Nanobody variants against a GIY-YIG domain protein

An aspartate stood out at this binding site, in a loop just past a strand of tyrosine, glutamate, methionine and histidine. It belonged to the target, a GIY-YIG domain-containing protein from Alphaproteobacteria. All structures and binding outcomes here were computed, not measured.

Target sequence: MSRRFPFIAVYMMSSRPGGPLYTGVTADLNRRIYEHQSGLADGFTRKYNCKMLVWYEMHDLMGAAIQREKRIKKYPRRWKVNLIEAMNPEWRDLSETLWHN

Starting nanobody: DVQLVESGGGLVQPGGSLRLSCAASGRTDSIRVMGWFRQAPGKEREFIGAIFLSGEKYYYAVSEKGRFTISRDNSKNTLYLQMNSLRPEDTAVYYCAASSRSFVNMGTGGFEYWGQGTLVTVSS

A model of the two together, with the target as the first chain:
Amino acid sequence: MSRRFPFIAVYMMSSRPGGPLYTGVTADLNRRIYEHQSGLADGFTRKYNCKMLVWYEMHDLMGAAIQREKRIKKYPRRWKVNLIEAMNPEWRDLSETLWHN
Amino acid sequence: DVQLVESGGGLVQPGGSLRLSCAASGRTDSIRVMGWFRQAPGKEREFIGAIFLSGEKYYYAVSEKGRFTISRDNSKNTLYLQMNSLRPEDTAVYYCAASSRSFVNMGTGGFEYWGQGTLVTVSS
């Protein structure tokens, strides 16, 4: 448990259940979520107050995560909602249960 | 395909320790990630932690608060969960899970293969 590794992830943020969706990729999900919740992130999540982590997917490699994020960004909204509801049907804020390394 | 068999569960007193094992067999060369979950009576299955096998990257749920350690033995295709400072709320069926994908999430749908579970009871 003494080692620390990057928390590579593809993730989605929203402001509320069924709300606007932001899709992102990061090498450090814990730090990135903090930035979103603190209002230090990009304009979409700040503008729409998307501070809830509603979905994420851990990846082993950053290159694979980037390609996965590009594909998910092109999904119809319904497919993104399907991803969320398969693991988080109540749209709870998952940042409270984030993994650590 | 891949078969996972957990062992090491049992009755333990509060404050005690227990080490769970998960033996993988079959097409184990296709496994990219392994993990541990648990399910207490009346509760949803809860993620404990996982390892990406290629780089031995370990990840743990915040709820374990440093009491649990994941390790493995490559030569035996075995994953371990060392549980220390056990409390009654740790009583659950513990599951080993695996996936051939290089990505996972905390939902059970992120893992393709599951063991049968091993019961851990923490009680005085």

Numbering ran sequentially along each chain, without an antibody scheme. Each nanobody mutant was compared with the reference, meaning the best design so far.

F52Y/F103R was predicted to bind worse than the start. In the binder, CDR2 Phe52 had rested against target Met58, His59 and Asp60, and CDR3 Phe103 against target Glu57 and His59. Both replacements added polarity, but the mutant could not be placed reliably, leaving the cause open.

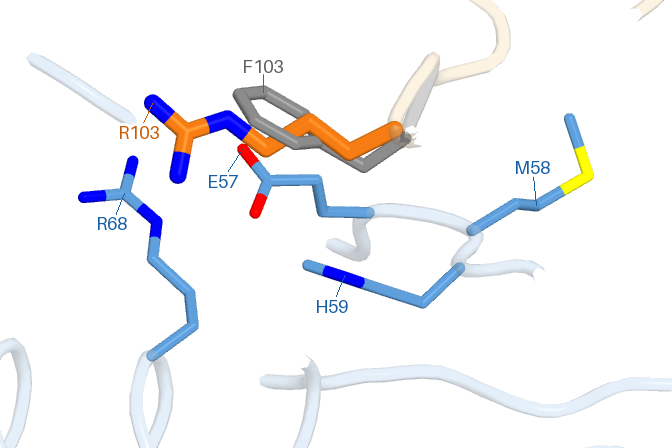
F103R, with the old side chain gray, the new one orange, and target Glu57, Met58, His59 and Arg68 blue. These views use one predicted model apiece and draw its polar contacts as dashes; some don't hold up in repeat predictions, and the text doesn't count them.

With Y58H/F103H, predicted binding was essentially unchanged. Binder Tyr58 in CDR2 had only grazed the target, and histidine there made no lasting contact. The pose shifted, but binder His103 still met target Glu57 and His59, suggesting that another ring could serve there.

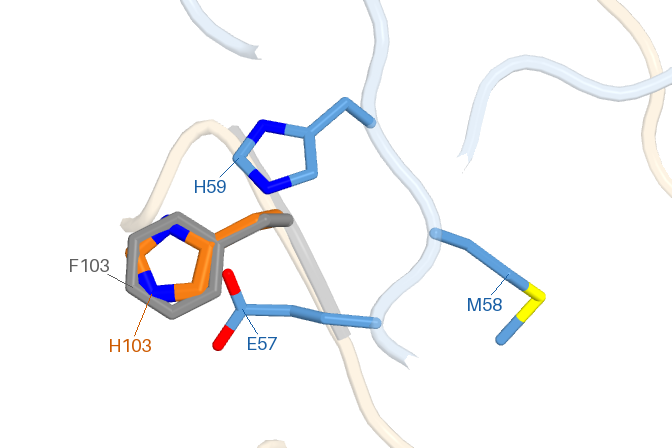
F103H beside target Glu57, Met58 and His59.

E56D/M106F also left predicted binding about level. Either acid at CDR2 position 56 just brushed target Phe5. In CDR3, Met106 had lain against target Tyr56 and Met87, whereas phenylalanine reached Met58 and Trp99 and hydrogen-bonded to Tyr56 through its backbone. Binder Val104 lost its packing against target Met58, possibly cancelling any gain.

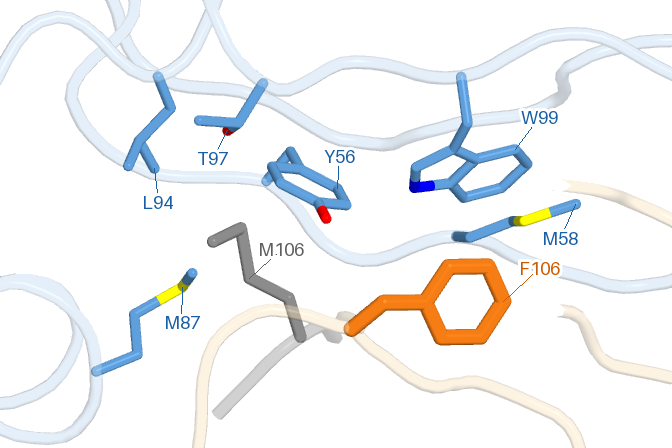
M106F among target Tyr56, Met58, Met87 and Trp99.

F52N/E56D was expected to reduce affinity greatly, and no dependable complex emerged. Since E56D had been tolerated in the previous pair, the likelier cause was a small polar amide replacing the ring that covered target Met58 and His59.

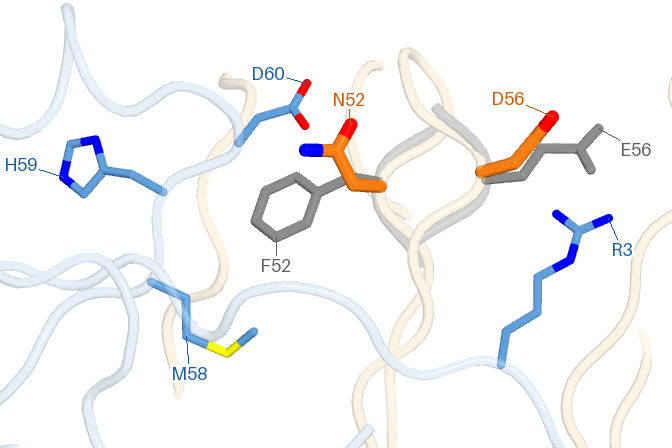
F52N/E56D laid onto the reference pose, near target Met58, His59 and Asp60.

S102N/M106W made little difference to predicted binding. Asn102 in CDR3 kept serine's main-chain hydrogen bond to target Asp60. Binder Trp106 covered target Tyr56, Met58 and Trp99, but the binder lost Val104's packing and Ser54's hydrogen bond to Asp60, so added bulk again seemed to trade contacts.

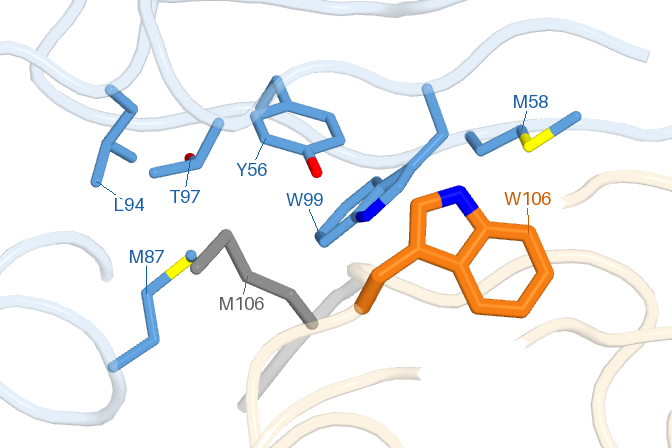
M106W among target Tyr56, Met58, Met87 and Trp99.

With F52L/Y58F, the modelled interface deteriorated. There was no trustworthy pose to explain why. Binder position 58 had been peripheral and had tolerated histidine, which hinted that branched leucine fitted poorly at 52 despite being hydrophobic.

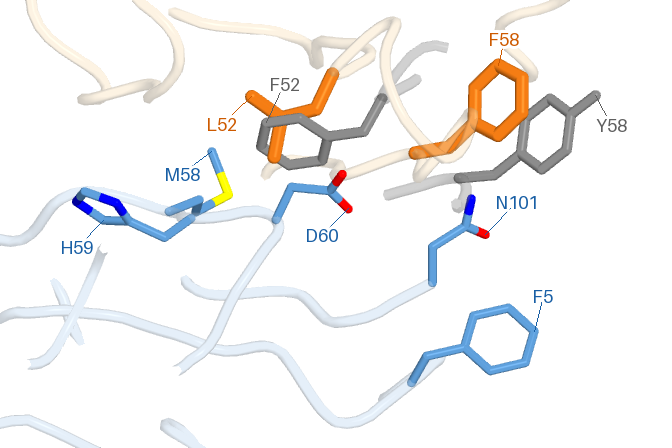
F52L/Y58F with target Phe5, Met58, His59, Asp60 and Asn101.

K57W/Y58E was predicted to bind about as well as the reference. Lys57 in CDR2 had touched target Phe5 and held Asp60 by a salt bridge and a hydrogen bond. Tryptophan instead leaned on target Phe5 and Pro6, while binder Glu58 hydrogen-bonded to target Asn101, perhaps compensating.

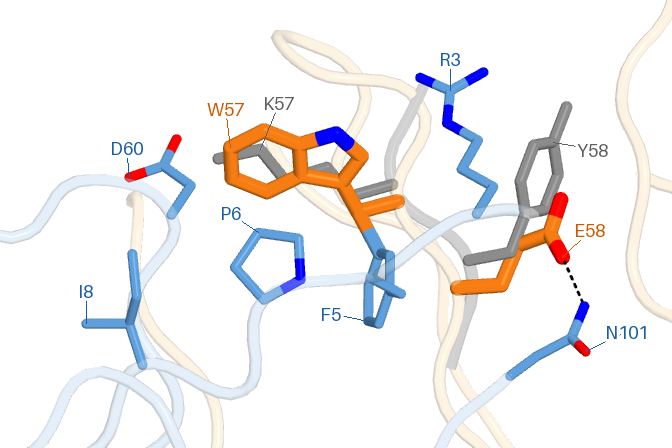
K57W/Y58E near target Phe5, Pro6, Asp60 and Asn101.

S102G/F103W was expected to enhance affinity greatly, and it became the reference. Gly102 kept the main-chain bond to target Asp60, and Trp103 put a broader ring against target Glu57 and His59. Asp60 changed binder partners, releasing Ser54 and Lys57 and forming a salt bridge with CDR1 Arg32. Glycine may have made room for this while tryptophan improved packing, but their contributions were not separated.

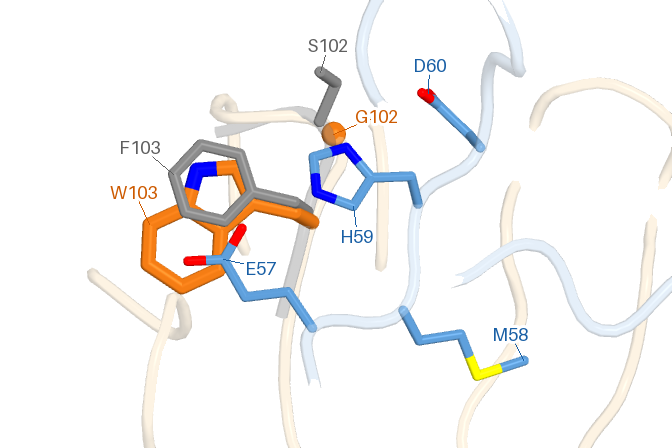
S102G/F103W against target Glu57, Met58, His59 and Asp60.

On that background, R32Y/F52K sharply reduced predicted binding and gave no reliable pose. It removed the arginine that paired with target Asp60 and put a charge where phenylalanine had met target Met58. Either could have been costly.

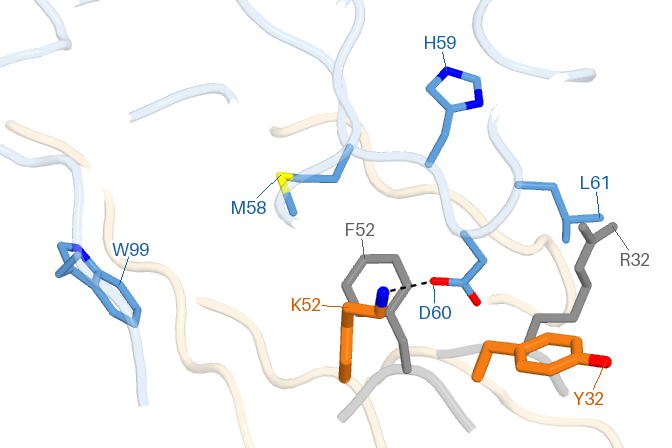
R32Y/F52K near target Met58, His59, Asp60 and Leu61.

After K57Q/Y59I, predicted binding was roughly unchanged. Glutamine only skimmed target Phe5, where lysine had packed. CDR2 Tyr59 had contacted target Phe5, Met58, Trp99 and Asn101 and bonded to the Pro6 backbone. Isoleucine settled against target Phe7, Tyr56 and Met58, apparently an adequate hydrophobic alternative.

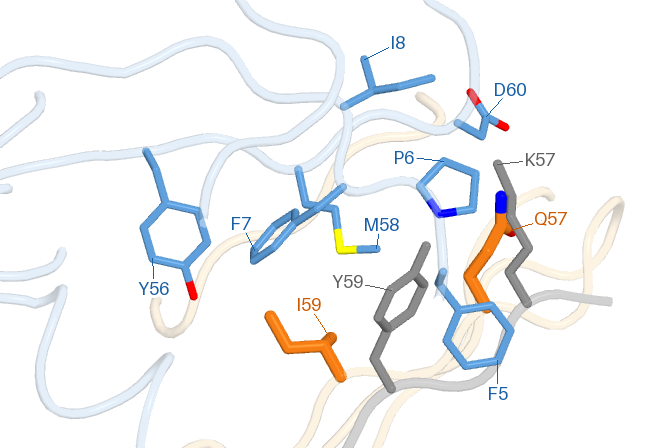
K57Q/Y59I with target Phe5, Pro6, Phe7, Tyr56 and Met58.

R32Y/G102R was predicted to bind worse. Tyr32 made no stable contact, although binder Arg102 kept the main-chain bond, salt-bridged target Asp60 and touched Leu61. Binder Ser54 and Lys57 also returned to Asp60. This suggested that the arrangement of partners around the aspartate mattered more than their number.

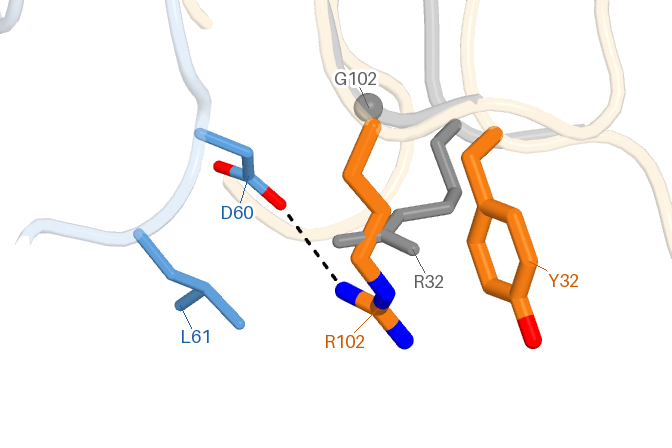
R32Y/G102R beside target Asp60 and Leu61.

M106V/G107K reduced predicted binding. In this reference, binder Met106 reached target Tyr56 and Trp99, and the shorter valine retained only Trp99. Lys107 lay against target Met87, which glycine had scarcely met. Lost reach or lost CDR3 flexibility could have outweighed that contact.

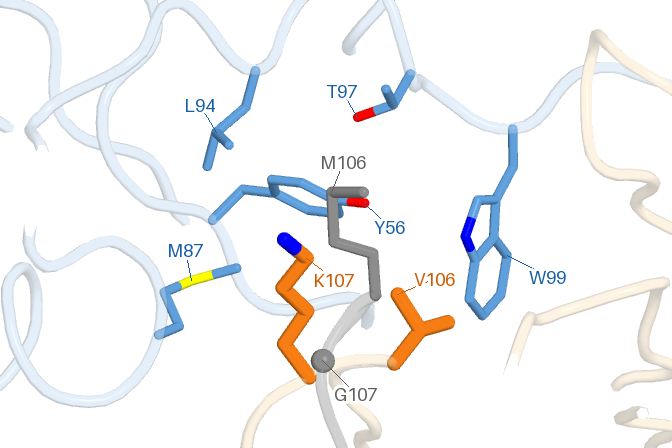
M106V/G107K near target Tyr56, Met87 and Trp99.

With F52Y/M106L, the modelled interface deteriorated severely, and no credible pose remained. Both mutants carrying binder Tyr52 had now fared badly, so its hydroxyl may have been hard to accommodate near target Met58 and His59, though neither tested it alone.

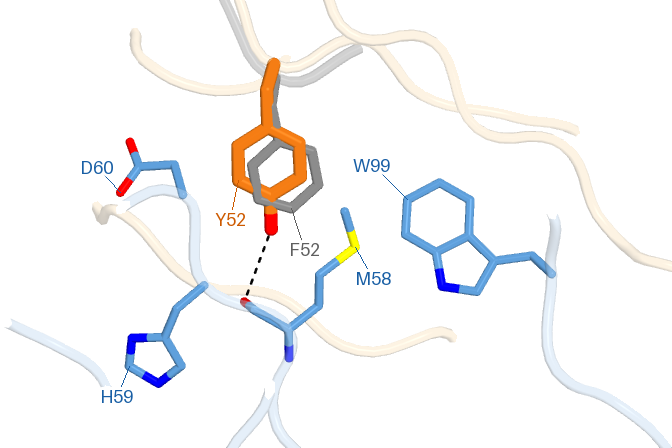
F52Y beside target Met58, His59, Asp60 and Trp99.

G102M/N105Y was predicted to bind far worse. Binder Met102 lost the main-chain bond to target Asp60, and Arg32 lost its salt bridge. CDR3 Tyr105 kept asparagine's contact with target Met87 and added Tyr56, and CDR2 gained contacts too. These apparently could not offset the disruption around Asp60.

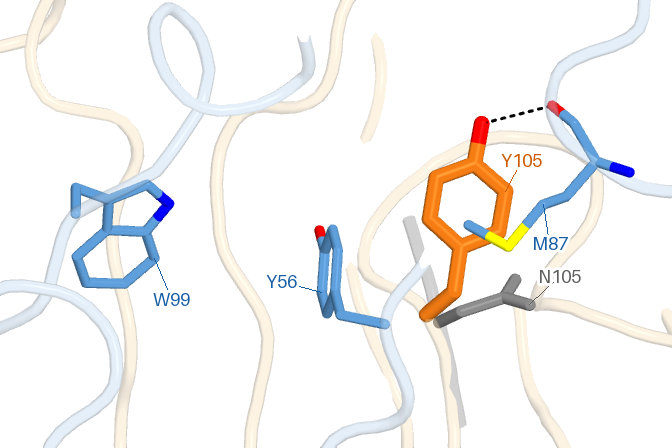
N105Y among target Tyr56, Met87 and Trp99.

R32Q/G102S brought a large drop in predicted binding. Serine preserved the main-chain bond, but neutral glutamine lost hold of target Asp60, which paired with binder Lys57 again. Trp103 was still present, so the reference's advantage seemed to depend on Arg32, Gly102 or both.

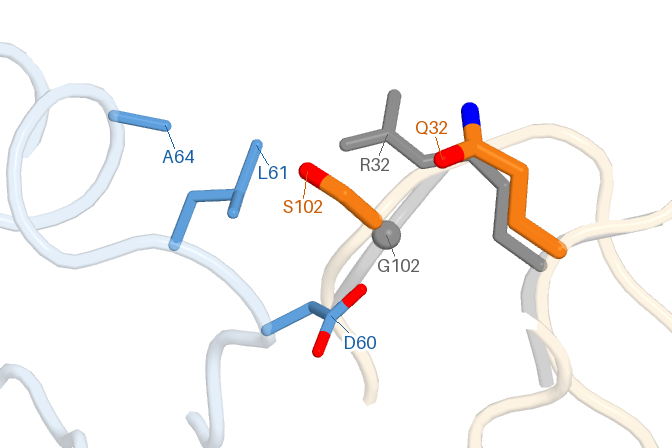
R32Q/G102S near target Asp60, Leu61 and Ala64.

With F52M/G55R, the modelled interface improved, and both replacements were kept. Met52 held phenylalanine's contacts with target Met58, His59 and Asp60, plausibly because its flexible, nonpolar chain could follow the same surface. Where CDR2 Gly55 had made no lasting contact, arginine bonded to the target Phe5 backbone and lay against Phe5 and Asp60. Binder Lys57 moved from target Phe5 to Pro6, taking over Tyr59's hydrogen bond, and framework Phe47 met target Leu98. Neither replacement could be credited alone.

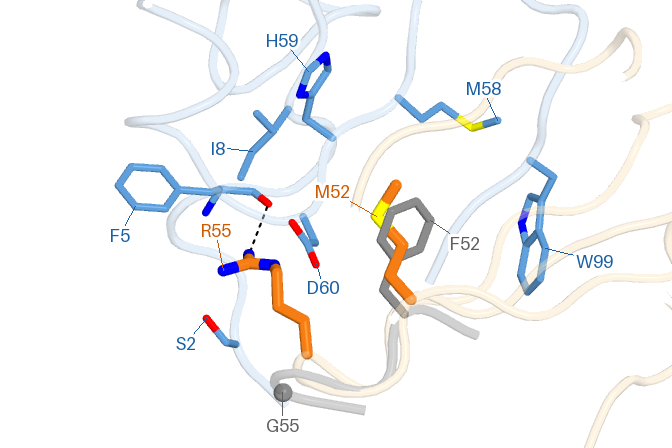
F52M/G55R with target Phe5, Met58, His59 and Asp60.

The best design overall carried F52M/G55R/S102G/F103W. It had a confidently modelled interface and was predicted to bind far better than the start.

Final sequence: DVQLVESGGGLVQPGGSLRLSCAASGRTDSIRVMGWFRQAPGKEREFIGAIMLSREKYYYAVSEKGRFTISRDNSKNTLYLQMNSLRPEDTAVYYCAASSRGWVNMGTGGFEYWGQGTLVTVSS

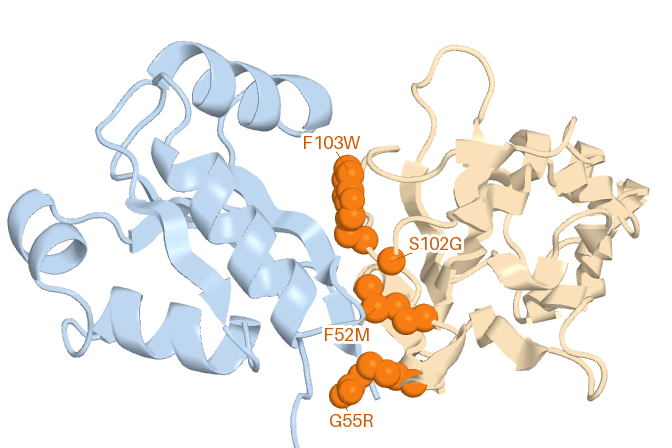
The whole final complex, with the target pale blue, the binder pale orange and side chains differing from the start as orange spheres.

The predictions favored a binder organized around target Asp60, with Arg32 supplying a salt bridge and Gly102 a main-chain bond. Alongside, they favored a ring at binder 103, best as tryptophan paired with Gly102, while the Val104 backbone bonded to target Met58. Binder 52 suited phenylalanine, or methionine together with Arg55, and 106 accepted long or aromatic hydrophobic side chains. In the final model, CDR2 and the adjoining framework also held the target's tail from Thr97 to Asn101, although binder positions 56 to 59 had tolerated varied replacements.

Because replacements came in pairs, the warnings were inferences. The predictions argued against polar, charged or branched side chains at binder 52, losing Arg32, bulk in place of Gly102, and Val106 combined with Lys107. Extra contacts elsewhere did not rescue mutants that lost the bridge between binder Arg32 and target Asp60.